Nanobody variants against a pyridoxamine 5'-phosphate oxidase family protein

A tyrosine on a beta strand, with a ring to pack against and a hydroxyl that can hydrogen-bond, marks this site on a pyridoxamine 5'-phosphate oxidase family protein from Bacillaceae. Every structure and binding outcome here is a computed prediction, not a laboratory measurement.

Target sequence: MILDHTVVNFLQRTEPLFIHLAVSNVDRHPISVRGFGVKIDDGIDCLNIYILKAQTEKVLSYLSSGNGVVACLFTDGFSNESYQIKGKFINYKASTREDLEILTGYRKSSLILFPKMYAKFPLSTAICDVISYKAEEIFVQTPGPYAGSKYQKGDAINDS

Starting nanobody: EVQLVESGGGLVKPGGSLRLSCAASGFTISDYDMAWFRQAPGKEREFVSAIIYRGFAFYADSVKGRFTISRDNAKNSLYLQMNSLRAEDTAVYYCARRSKGGYLFSPSTYAYWGQGTLVTVSS

Co-folded model of the target and the binder:
């Protein structure tokens, strides 16, 4: 398992969690988009990233023409603790009623920090799609002496 | 009534080519994401290729560069051009229409399937 309990807890419990999803085309020209939630499928290292439906076509165009690599940066909005998780695209779908809790939770935590922006931008299952990828590598991106290093199980042992 | 009818399977030598066809009726093919799956003897059905409604194509790693999915909206038909065929490509090939909200690569989320066409790659 690439996603250990430390990373899983970070992704599930951090509010707000800033999410940026990046993909590249055949020429390695990159694009990035904002994520608005993450769901982890237990036991299979699958990350489900919620993105705006309006951006899905371009993301899929890049994944279709490229090598299928997805990189997401996840940042704690208060502490700046950060991880990059890289892997391979494995699926996409439209959001359904089953996705509503994730999107509602993300909007609520974002409203605390950005009330004027999110008052005018209601996230819903109607405007989001899901990009899924299998995690293969994790890098620590928290600003500090370990930034850019490959994550290893138990990397926090130096901090305790 | 939604129907999908595959054709074009047969026996071919390694390195050869085949073109599979899937005639769709009861719906407009360009309105849906469409896929090819295959099932070898004693194995589970596996993803081969998909084309989404705007024409973007996706391929399993094992076939990328050798297979090309396409559709002809005027004939309401889906195609799979298979080149550089190998023995491990031997399988029954199925055309399928994706359910709305279903995962693109997951066969369990497809509600409509053809009956399949056999491709055998052998010397």
């Amino acid at each position: 398992m690439i996603l250990d309990h430390t990373v899983v807890n970070f992704l599930q419990r951090t509010e707000p969690l800033f999410i940026h999803l990046a993909v590249s085309n055949v020429d390695r020209h990159p694009i990035s988009v904002r994520g608005f939630g993450v769901k982890i499928d237990d036991g299979i290292d699958c990350l489900n990233i919620y993105i705006l439906k309006a951006q899905t076509e371009k993301v899929l165009s890049y994944l279709s023409s490229g090598n299928g690599v997805v990189a997401c940066l996840f940042t704690d909005g208060f502490s700046n603790e950060s991880y990059q998780i890289k892997g391979k695209f494995i699926n996409y779908k439209a959001s359904t009623r089953e996705d509503l809790e994730i999107l509602t939770g993300y909007r609520k935590s974002s409203l605390i920090l950005f009330p004027k922006m999110y008052a005018k931008f209601p996230l819903s299952t109607a405007i989001c799609d899901v990009i899924s990828y299998k995690a293969e590598e994790i890098f620590v991106q928290t600003p500090g002496p370990y930034a850019g290093s490959k994550y290893q199980k138990g990397d926090a042992i130096n901090d305790s | 009534e939604v129907q999908l009818v595959e054709s074009g399977g047969g026996l071919v030598k390694p390195g050869g080519s085949l073109r599979l066809s899937c005639a769709a009726s009861g719906f407009t093919i360009s309105d849906y994401d469409m896929a090819w799956f295959r099932q070898a003897p004693g194995k589970e059905r596996e993803f081969v290729s998909a084309i989404i409604y705007r024409g973007f194509a996706f391929y399993a790693d094992s076939v990328k560069g050798r297979f090309t999915i396409s559709r002809d909206n005027a004939k309401n038909s889906l195609y799979l051009q298979m080149n550089s065929l190998r023995a491990e490509d031997t399988a029954v090939y199925y055309c399928a229409r994706r359910s709305k909200g279903g995962y693109l690569f997951s066969p369990s989320t497809y509600a409509y399937w053809g009956q399949g066409t056999l491709v055998t790659v052998s010397s």

Each chain is numbered sequentially, without an antibody scheme. The tyrosine is target Tyr92, in a strand segment from Phe89 to Lys93. Beside it lie a helix bearing Glu57, Leu60, Ser61, Leu63 and Ser64, and a loop with Gly66 and Asn67. The binder's CDR2 covers the helix and reaches the strand, which CDR1 and CDR3 also touch. Each variant is made from and compared with the incumbent, the best design so far.

Binder Arg98 hydrogen-bonds to the backbone of target Tyr92, and Phe105, also in CDR3, rests on target Phe89 and Ile90. What does Arg98Met/Phe105Asn do?

Prediction: A loss, and no reliable pose emerges. Methionine cannot donate arginine's hydrogen bond and asparagine offers little nonpolar surface, so either mutation could be responsible.

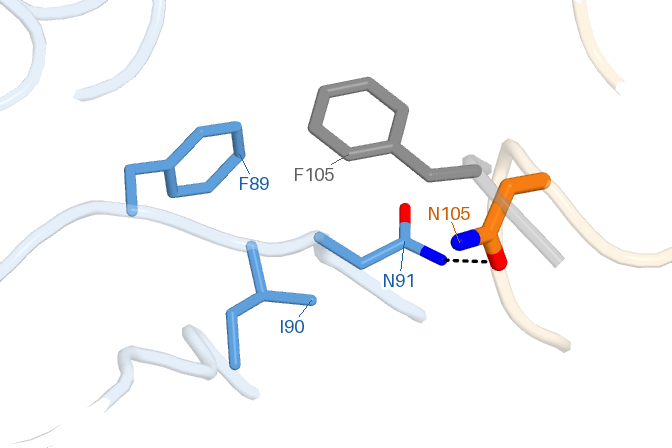
Phe105Asn beside target Phe89, Ile90 and Asn91, with the old side chain gray, the new one orange and target residues blue. Only one of the repeated predictions is pictured each time, with dashes for its possible hydrogen bonds; the text follows the consensus of the predictions, so the two can differ.

In CDR2, binder Phe58 spans target Leu60, Leu63, Ser64 and Phe89, while Tyr103 in CDR3 lies against target Asn91. How does Phe58Val/Tyr103Phe fare?

Prediction: The computed loss is large, and the binder cannot be placed with confidence. Valine is probably too short to bridge helix and strand, though the missing tyrosine hydroxyl may also count.

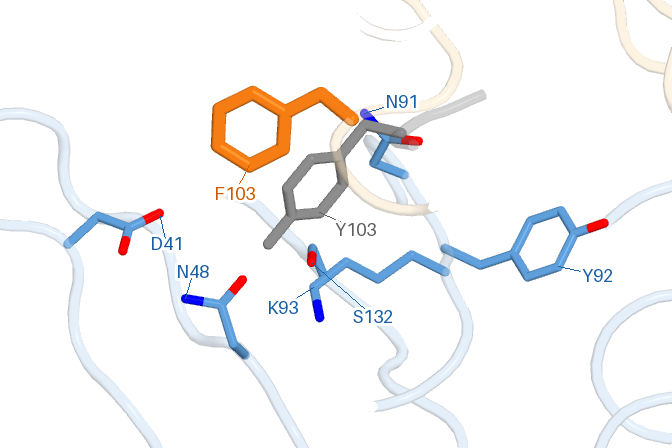
Tyr103Phe, laid onto the earlier pose, near target Asn91, Tyr92 and Lys93.

Binder Phe56 in CDR2 lies on Glu57 and Ser61 of the target helix. What follows from Phe56Lys?

Prediction: A large loss, with no dependable pose. Lysine could in principle pair with the glutamate, but a flexible, charged chain seems a poor substitute for a flat ring.

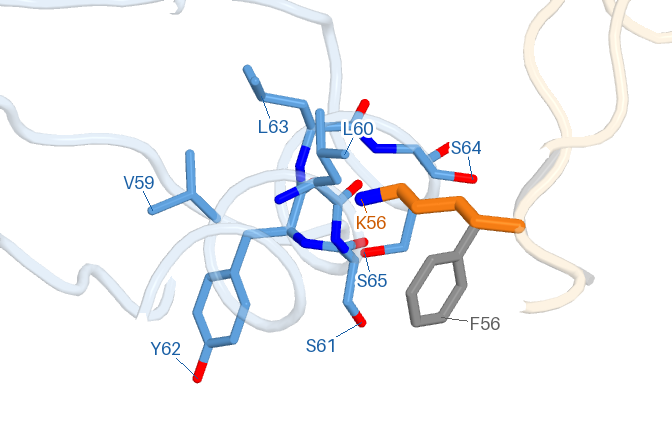
Phe56Lys, laid onto the earlier pose, near target Leu60, Ser61 and Ser64.

What if Phe56Gly removes the binder side chain over target Glu57 and Ser61 altogether?

Prediction: This too is a large loss, and the placement is uncertain. No charge is introduced, which points to the missing ring, although glycine may also loosen CDR2.

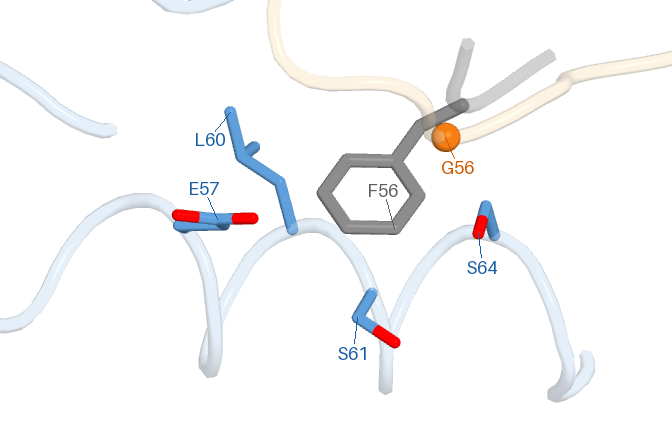
Phe56Gly with target Glu57, Leu60, Ser61 and Ser64.

Binder Arg54 in CDR2 presses against target Glu57 and forms a salt bridge with it. How does Arg54Leu compare?

Prediction: A large gain makes this variant the incumbent. Leucine only grazes Glu57, so the contacts do not explain the result. An exposed salt bridge often barely repays the cost of shedding water and immobilizing arginine, and leucine may let the loop settle better.

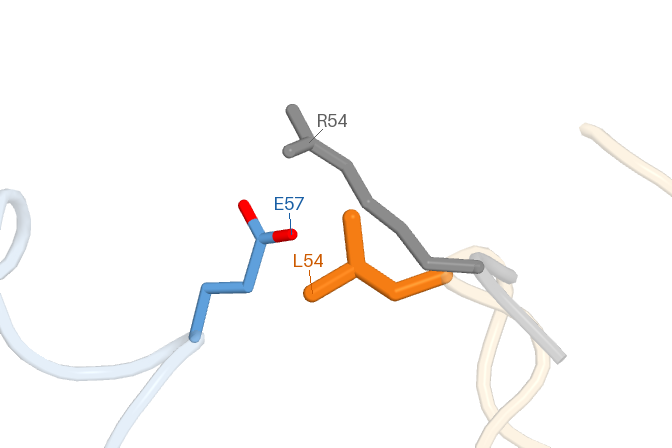
Arg54Leu beside target Glu57.

In CDR3, the backbone of binder Leu104 hydrogen-bonds to target Asn91, and binder Phe105 covers target Phe89 and Ile90. What comes of Leu104Ser/Phe105Arg?

Prediction: Modelled binding suffers a large loss. Serine keeps the backbone bond, while arginine touches Ile90 but not Phe89. Replacing two nonpolar side chains with polar ones probably suits this hydrophobic patch poorly, though their shares cannot be separated.

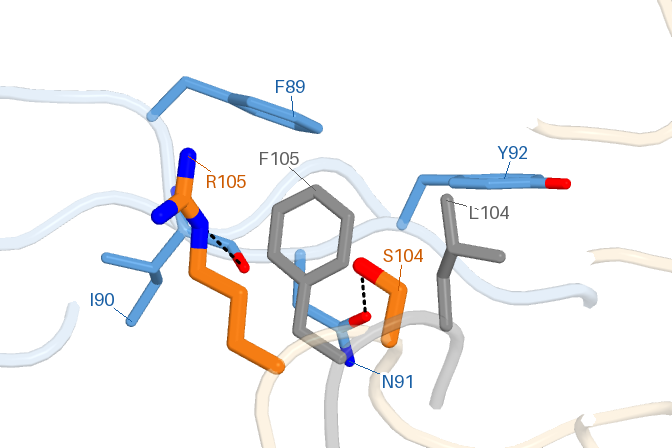
Leu104Ser/Phe105Arg along target Phe89 to Tyr92.

In the incumbent, binder Phe56 reaches target Glu57, Leu60, Ser61 and Ser64, and binder Phe105 still meets target Phe89 and Ile90. What is the effect of Phe56Tyr/Phe105Ile?

Prediction: A large loss, without a trustworthy pose. The added hydroxyl may crowd the helix, or branched isoleucine may fit the strand less well than a ring.

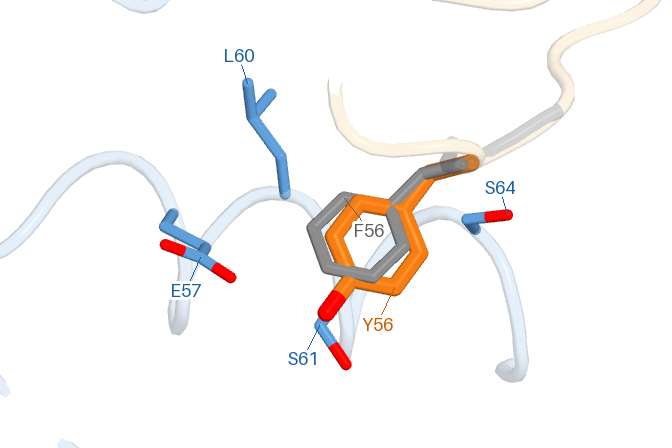
Phe56Tyr facing target Glu57, Leu60, Ser61 and Ser64.

Phe56Ser/Gly101Met changes the same helix-covering binder ring along with a CDR3 glycine that has no lasting target contact. Where does it rank?

Prediction: Far below the incumbent, a large loss with an unsettled pose. Losing the ring could suffice, judging by Phe56Gly, so little can be inferred about the methionine.

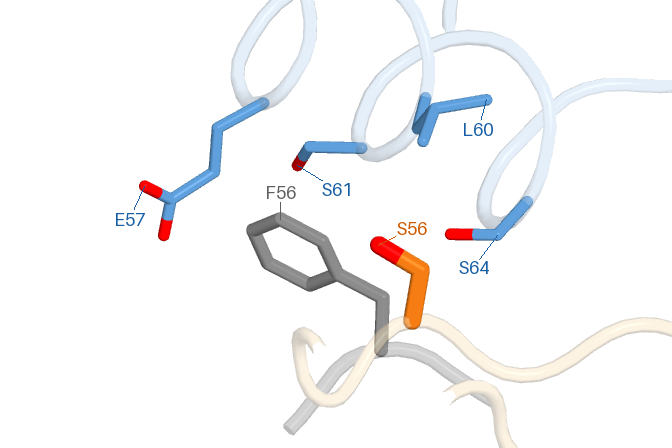
Phe56Ser with target Glu57, Leu60, Ser61 and Ser64.

Binder Gly101 has no steady partner, and binder Tyr103 now only brushes target Asn91. What happens with Gly101Ser/Tyr103Asp?

Prediction: A gain, and both mutations are carried forward. Ser101 hydrogen-bonds to target Asn91, while Asp103 scarcely reaches target Ile90. The new bond to the asparagine is a plausible cause, but neither mutation is tested alone.

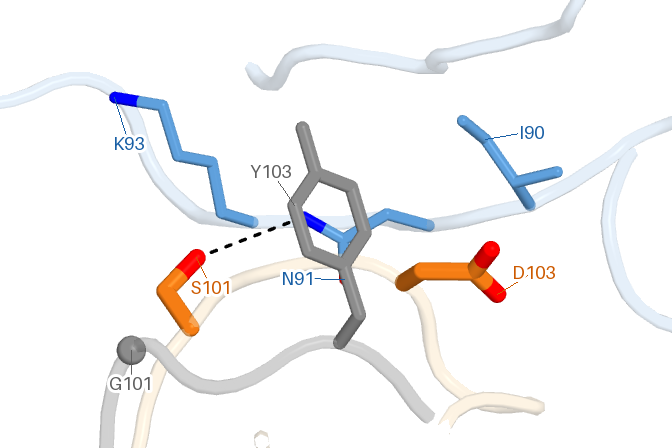
Gly101Ser/Tyr103Asp near target Ile90, Asn91 and Lys93, with the old binder laid onto the new pose.

Binder Ser101 bonds to target Asn91, and binder Leu104 now pairs backbone to backbone with target Ile90. What does Ser101Gln/Leu104Ile bring?

Prediction: Essentially a tie, so the incumbent stays. Both bonds persist, with glutamine also touching target Lys93 and isoleucine touching target Phe89, Ile90 and Asn91. Target Tyr92 gains contact with binder Leu54 but loses its hydrogen bond to binder Asp33. These changes may cancel.

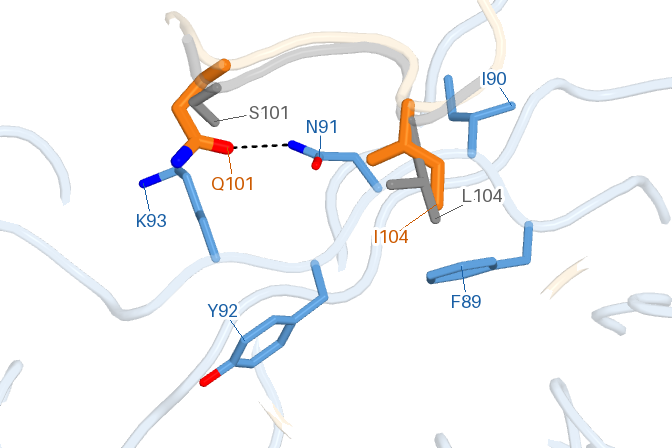
Ser101Gln/Leu104Ile along target Phe89 to Lys93.

Binder Ile52 in CDR2 sits against target Tyr92, and binder Arg98 now hydrogen-bonds to target Asn91. How does Ile52Phe/Arg98Tyr perform?

Prediction: The variant shows a large loss and finds no convincing pose. Rigid rings may not fit at one or both positions, and giving up arginine's bond could add to the cost.

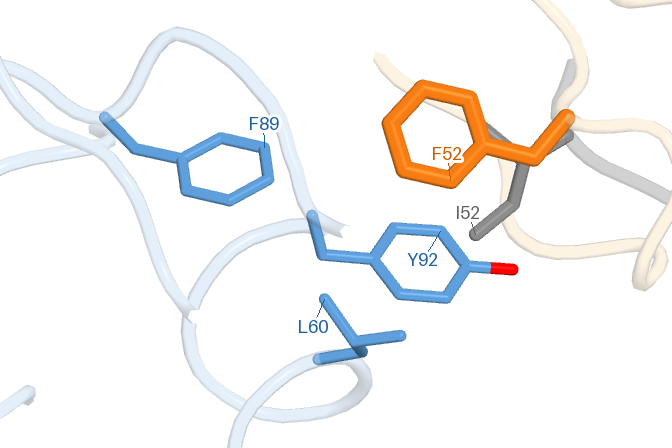
Ile52Phe among target Leu60, Phe89 and Tyr92.

Ile52Leu/Gly102Asp alters that same binder neighbor of target Tyr92, plus a CDR3 glycine that skims target Ile90 and Asn91. What is expected?

Prediction: No appreciable change, and neither mutation is kept. Leucine touches target Leu60 as well as Tyr92, the backbones of binder Asp102 and Ser101 bond to target Asn91, and binder Leu104 reaches target Phe89. The pair appears tolerated, but added contacts do not guarantee a predicted gain.

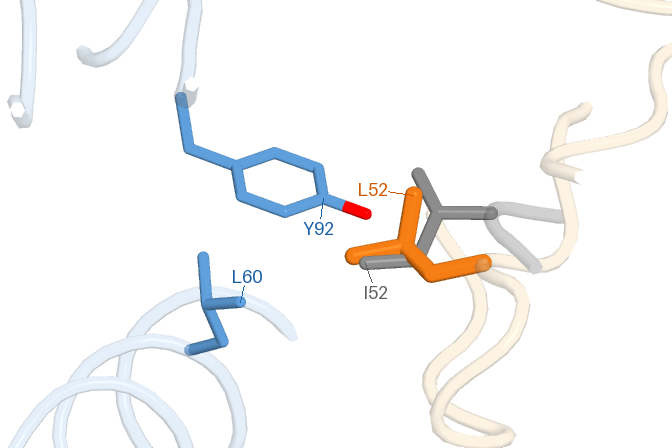
Ile52Leu with target Leu60 and Tyr92.

Binder Phe56 still covers target Glu57, Leu60, Ser61 and Ser64. How does Phe56Val, smaller but still nonpolar, compare?

Prediction: It is a loss. Valine retains only the contact with Leu60. Hydrophobicity alone seems insufficient, and the breadth of the ring probably matters for spanning adjacent turns of the helix.

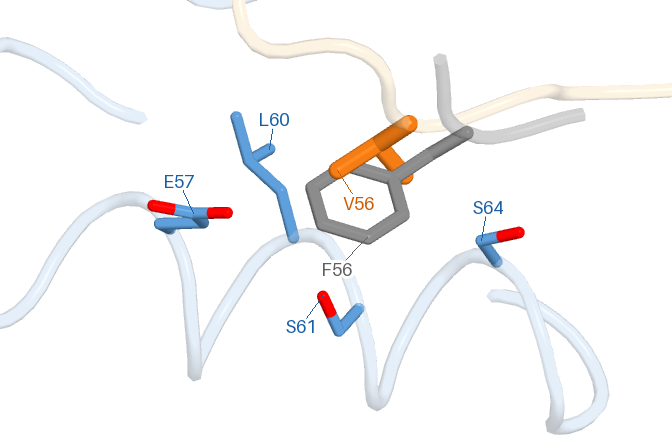
Phe56Val facing target Glu57, Leu60, Ser61 and Ser64.

Binder Gly102 makes glancing contact with target Ile90 and Asn91, as binder Asp103 does with Ile90. What results from Gly102Glu/Asp103Ile?

Prediction: A gain, giving a new incumbent. Ile103 packs against target Ile90, and the backbones of binder Glu102 and Ser101 bond to target Asn91. In CDR2, Ile52 picks up target Leu60 and Leu54 settles on target Glu57. Isoleucine plausibly suits nonpolar Ile90 better than a carboxylate does, but the credit belongs to the pair.

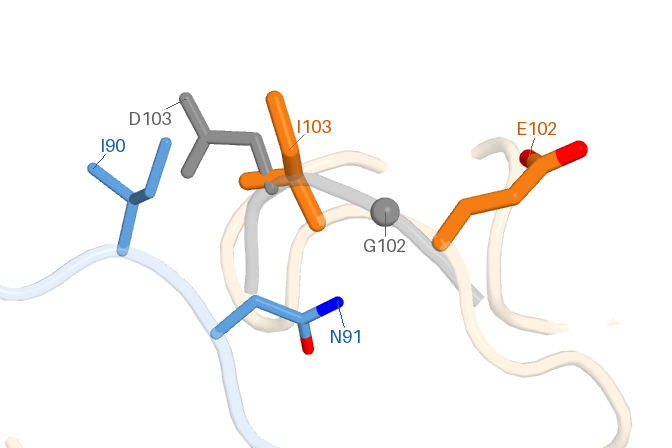
Gly102Glu/Asp103Ile beside target Ile90 and Asn91.

Binder Tyr53 in CDR2 leans on target Tyr92, and binder Phe105 on target Phe89 and Ile90. What does Tyr53Arg/Phe105Leu do?

Prediction: The outcome is a loss. Arginine hardly meets Tyr92, leucine holds only Ile90, and binder Ile52 leaves target Leu60. A new salt bridge between binder Asp61 and target Lys88 apparently fails to make up for the reduced packing.

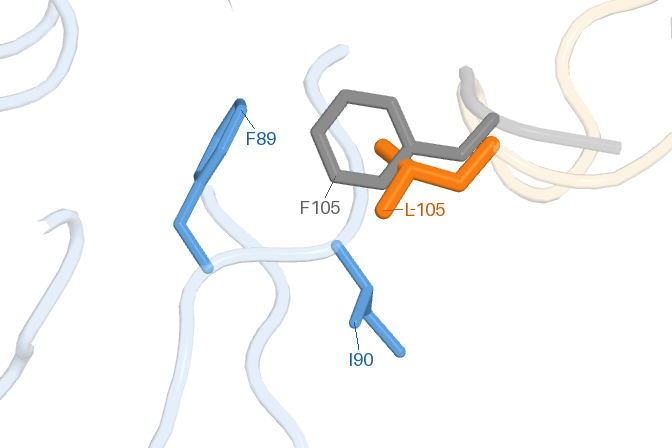
Phe105Leu with target Phe89 and Ile90.

Binder Glu102 bonds through its backbone to target Asn91, and binder Ile103 rests on target Ile90. How does Glu102Gln/Ile103Leu fare?

Prediction: A large loss, conservative as the mutations look. Glutamine only grazes Asn91, and leucine lies on Asn91 instead of Ile90. Binder Ser101 loses its backbone bond to Asn91 and its contact with target Lys93. Binder Tyr53 leaves target Tyr92, although binder Arg98 gains a bond to that residue's backbone. Altered charge or branching may shift the whole loop.

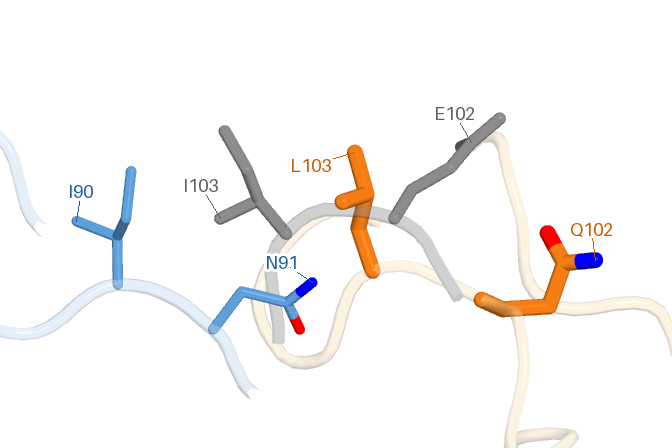
Glu102Gln/Ile103Leu beside target Ile90 and Asn91.

Binder Ala57 in CDR2 and Glu102 in CDR3 use their backbones to hydrogen-bond to target Ser64 and Asn91, respectively. What follows from Ala57Tyr/Glu102Val?

Prediction: A large loss results. Both bonds survive, and binder Leu54 parts from target Glu57, which hardly explains so much. Tyrosine's bulk or the removal of glutamate's charge may be responsible.

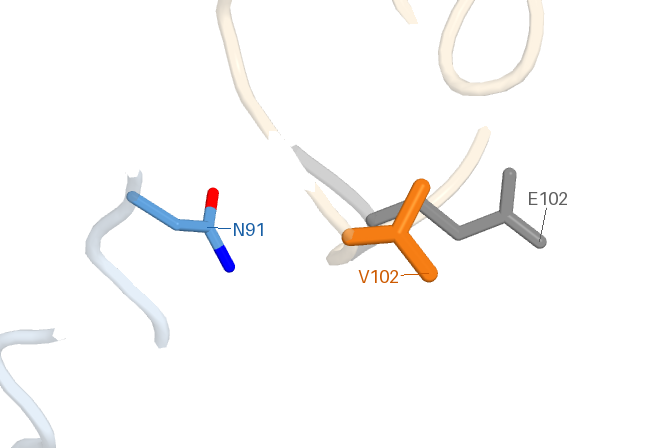
Glu102Val beside target Asn91.

The best design overall carries Arg54Leu/Gly101Ser/Gly102Glu/Tyr103Ile, with a large predicted gain over the start and a confidently modelled interface.

Final nanobody: EVQLVESGGGLVKPGGSLRLSCAASGFTISDYDMAWFRQAPGKEREFVSAIIYLGFAFYADSVKGRFTISRDNAKNSLYLQMNSLRAEDTAVYYCARRSKSEILFSPSTYAYWGQGTLVTVSS

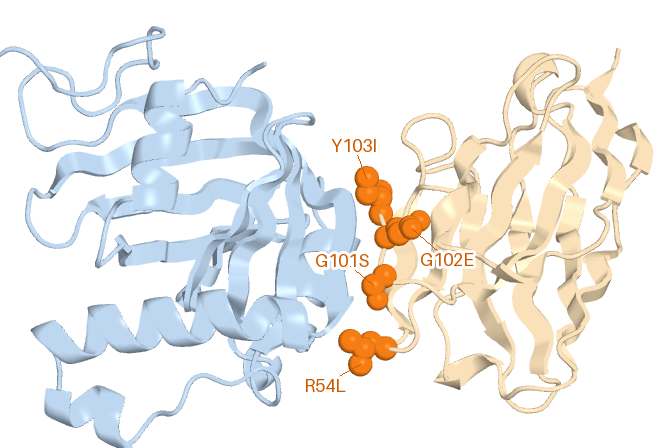
The final complex, with the target pale blue, the binder pale orange and side chains that differ from the start as orange spheres.

On the target helix, the predictions favor phenylalanine at binder position 56 and leucine over arginine at 54, the preferences isolated by single mutations. Binder Phe58 links helix and strand, while binder Asp33, Ile52 and Tyr53 surround target Tyr92. Hydrogen bonds join the binder's Ala57 backbone to target Ser64, and its framework Lys64 to the backbone of target Gly66.

Along the strand, where the evidence comes from paired mutations, the predictions favor nonpolar binder Ile103, Leu104 and Phe105 over the target's Phe89 and Ile90 patch. They also favor hydrogen bonds to target Asn91 from binder Arg98 and the CDR3 backbone, with serine at 101 and glutamate at 102. They argue against shrinking or charging the ring at 56 and, less directly, against replacing Phe58, Arg98 or Phe105, placing rings at 52 or 57, or neutralizing Glu102.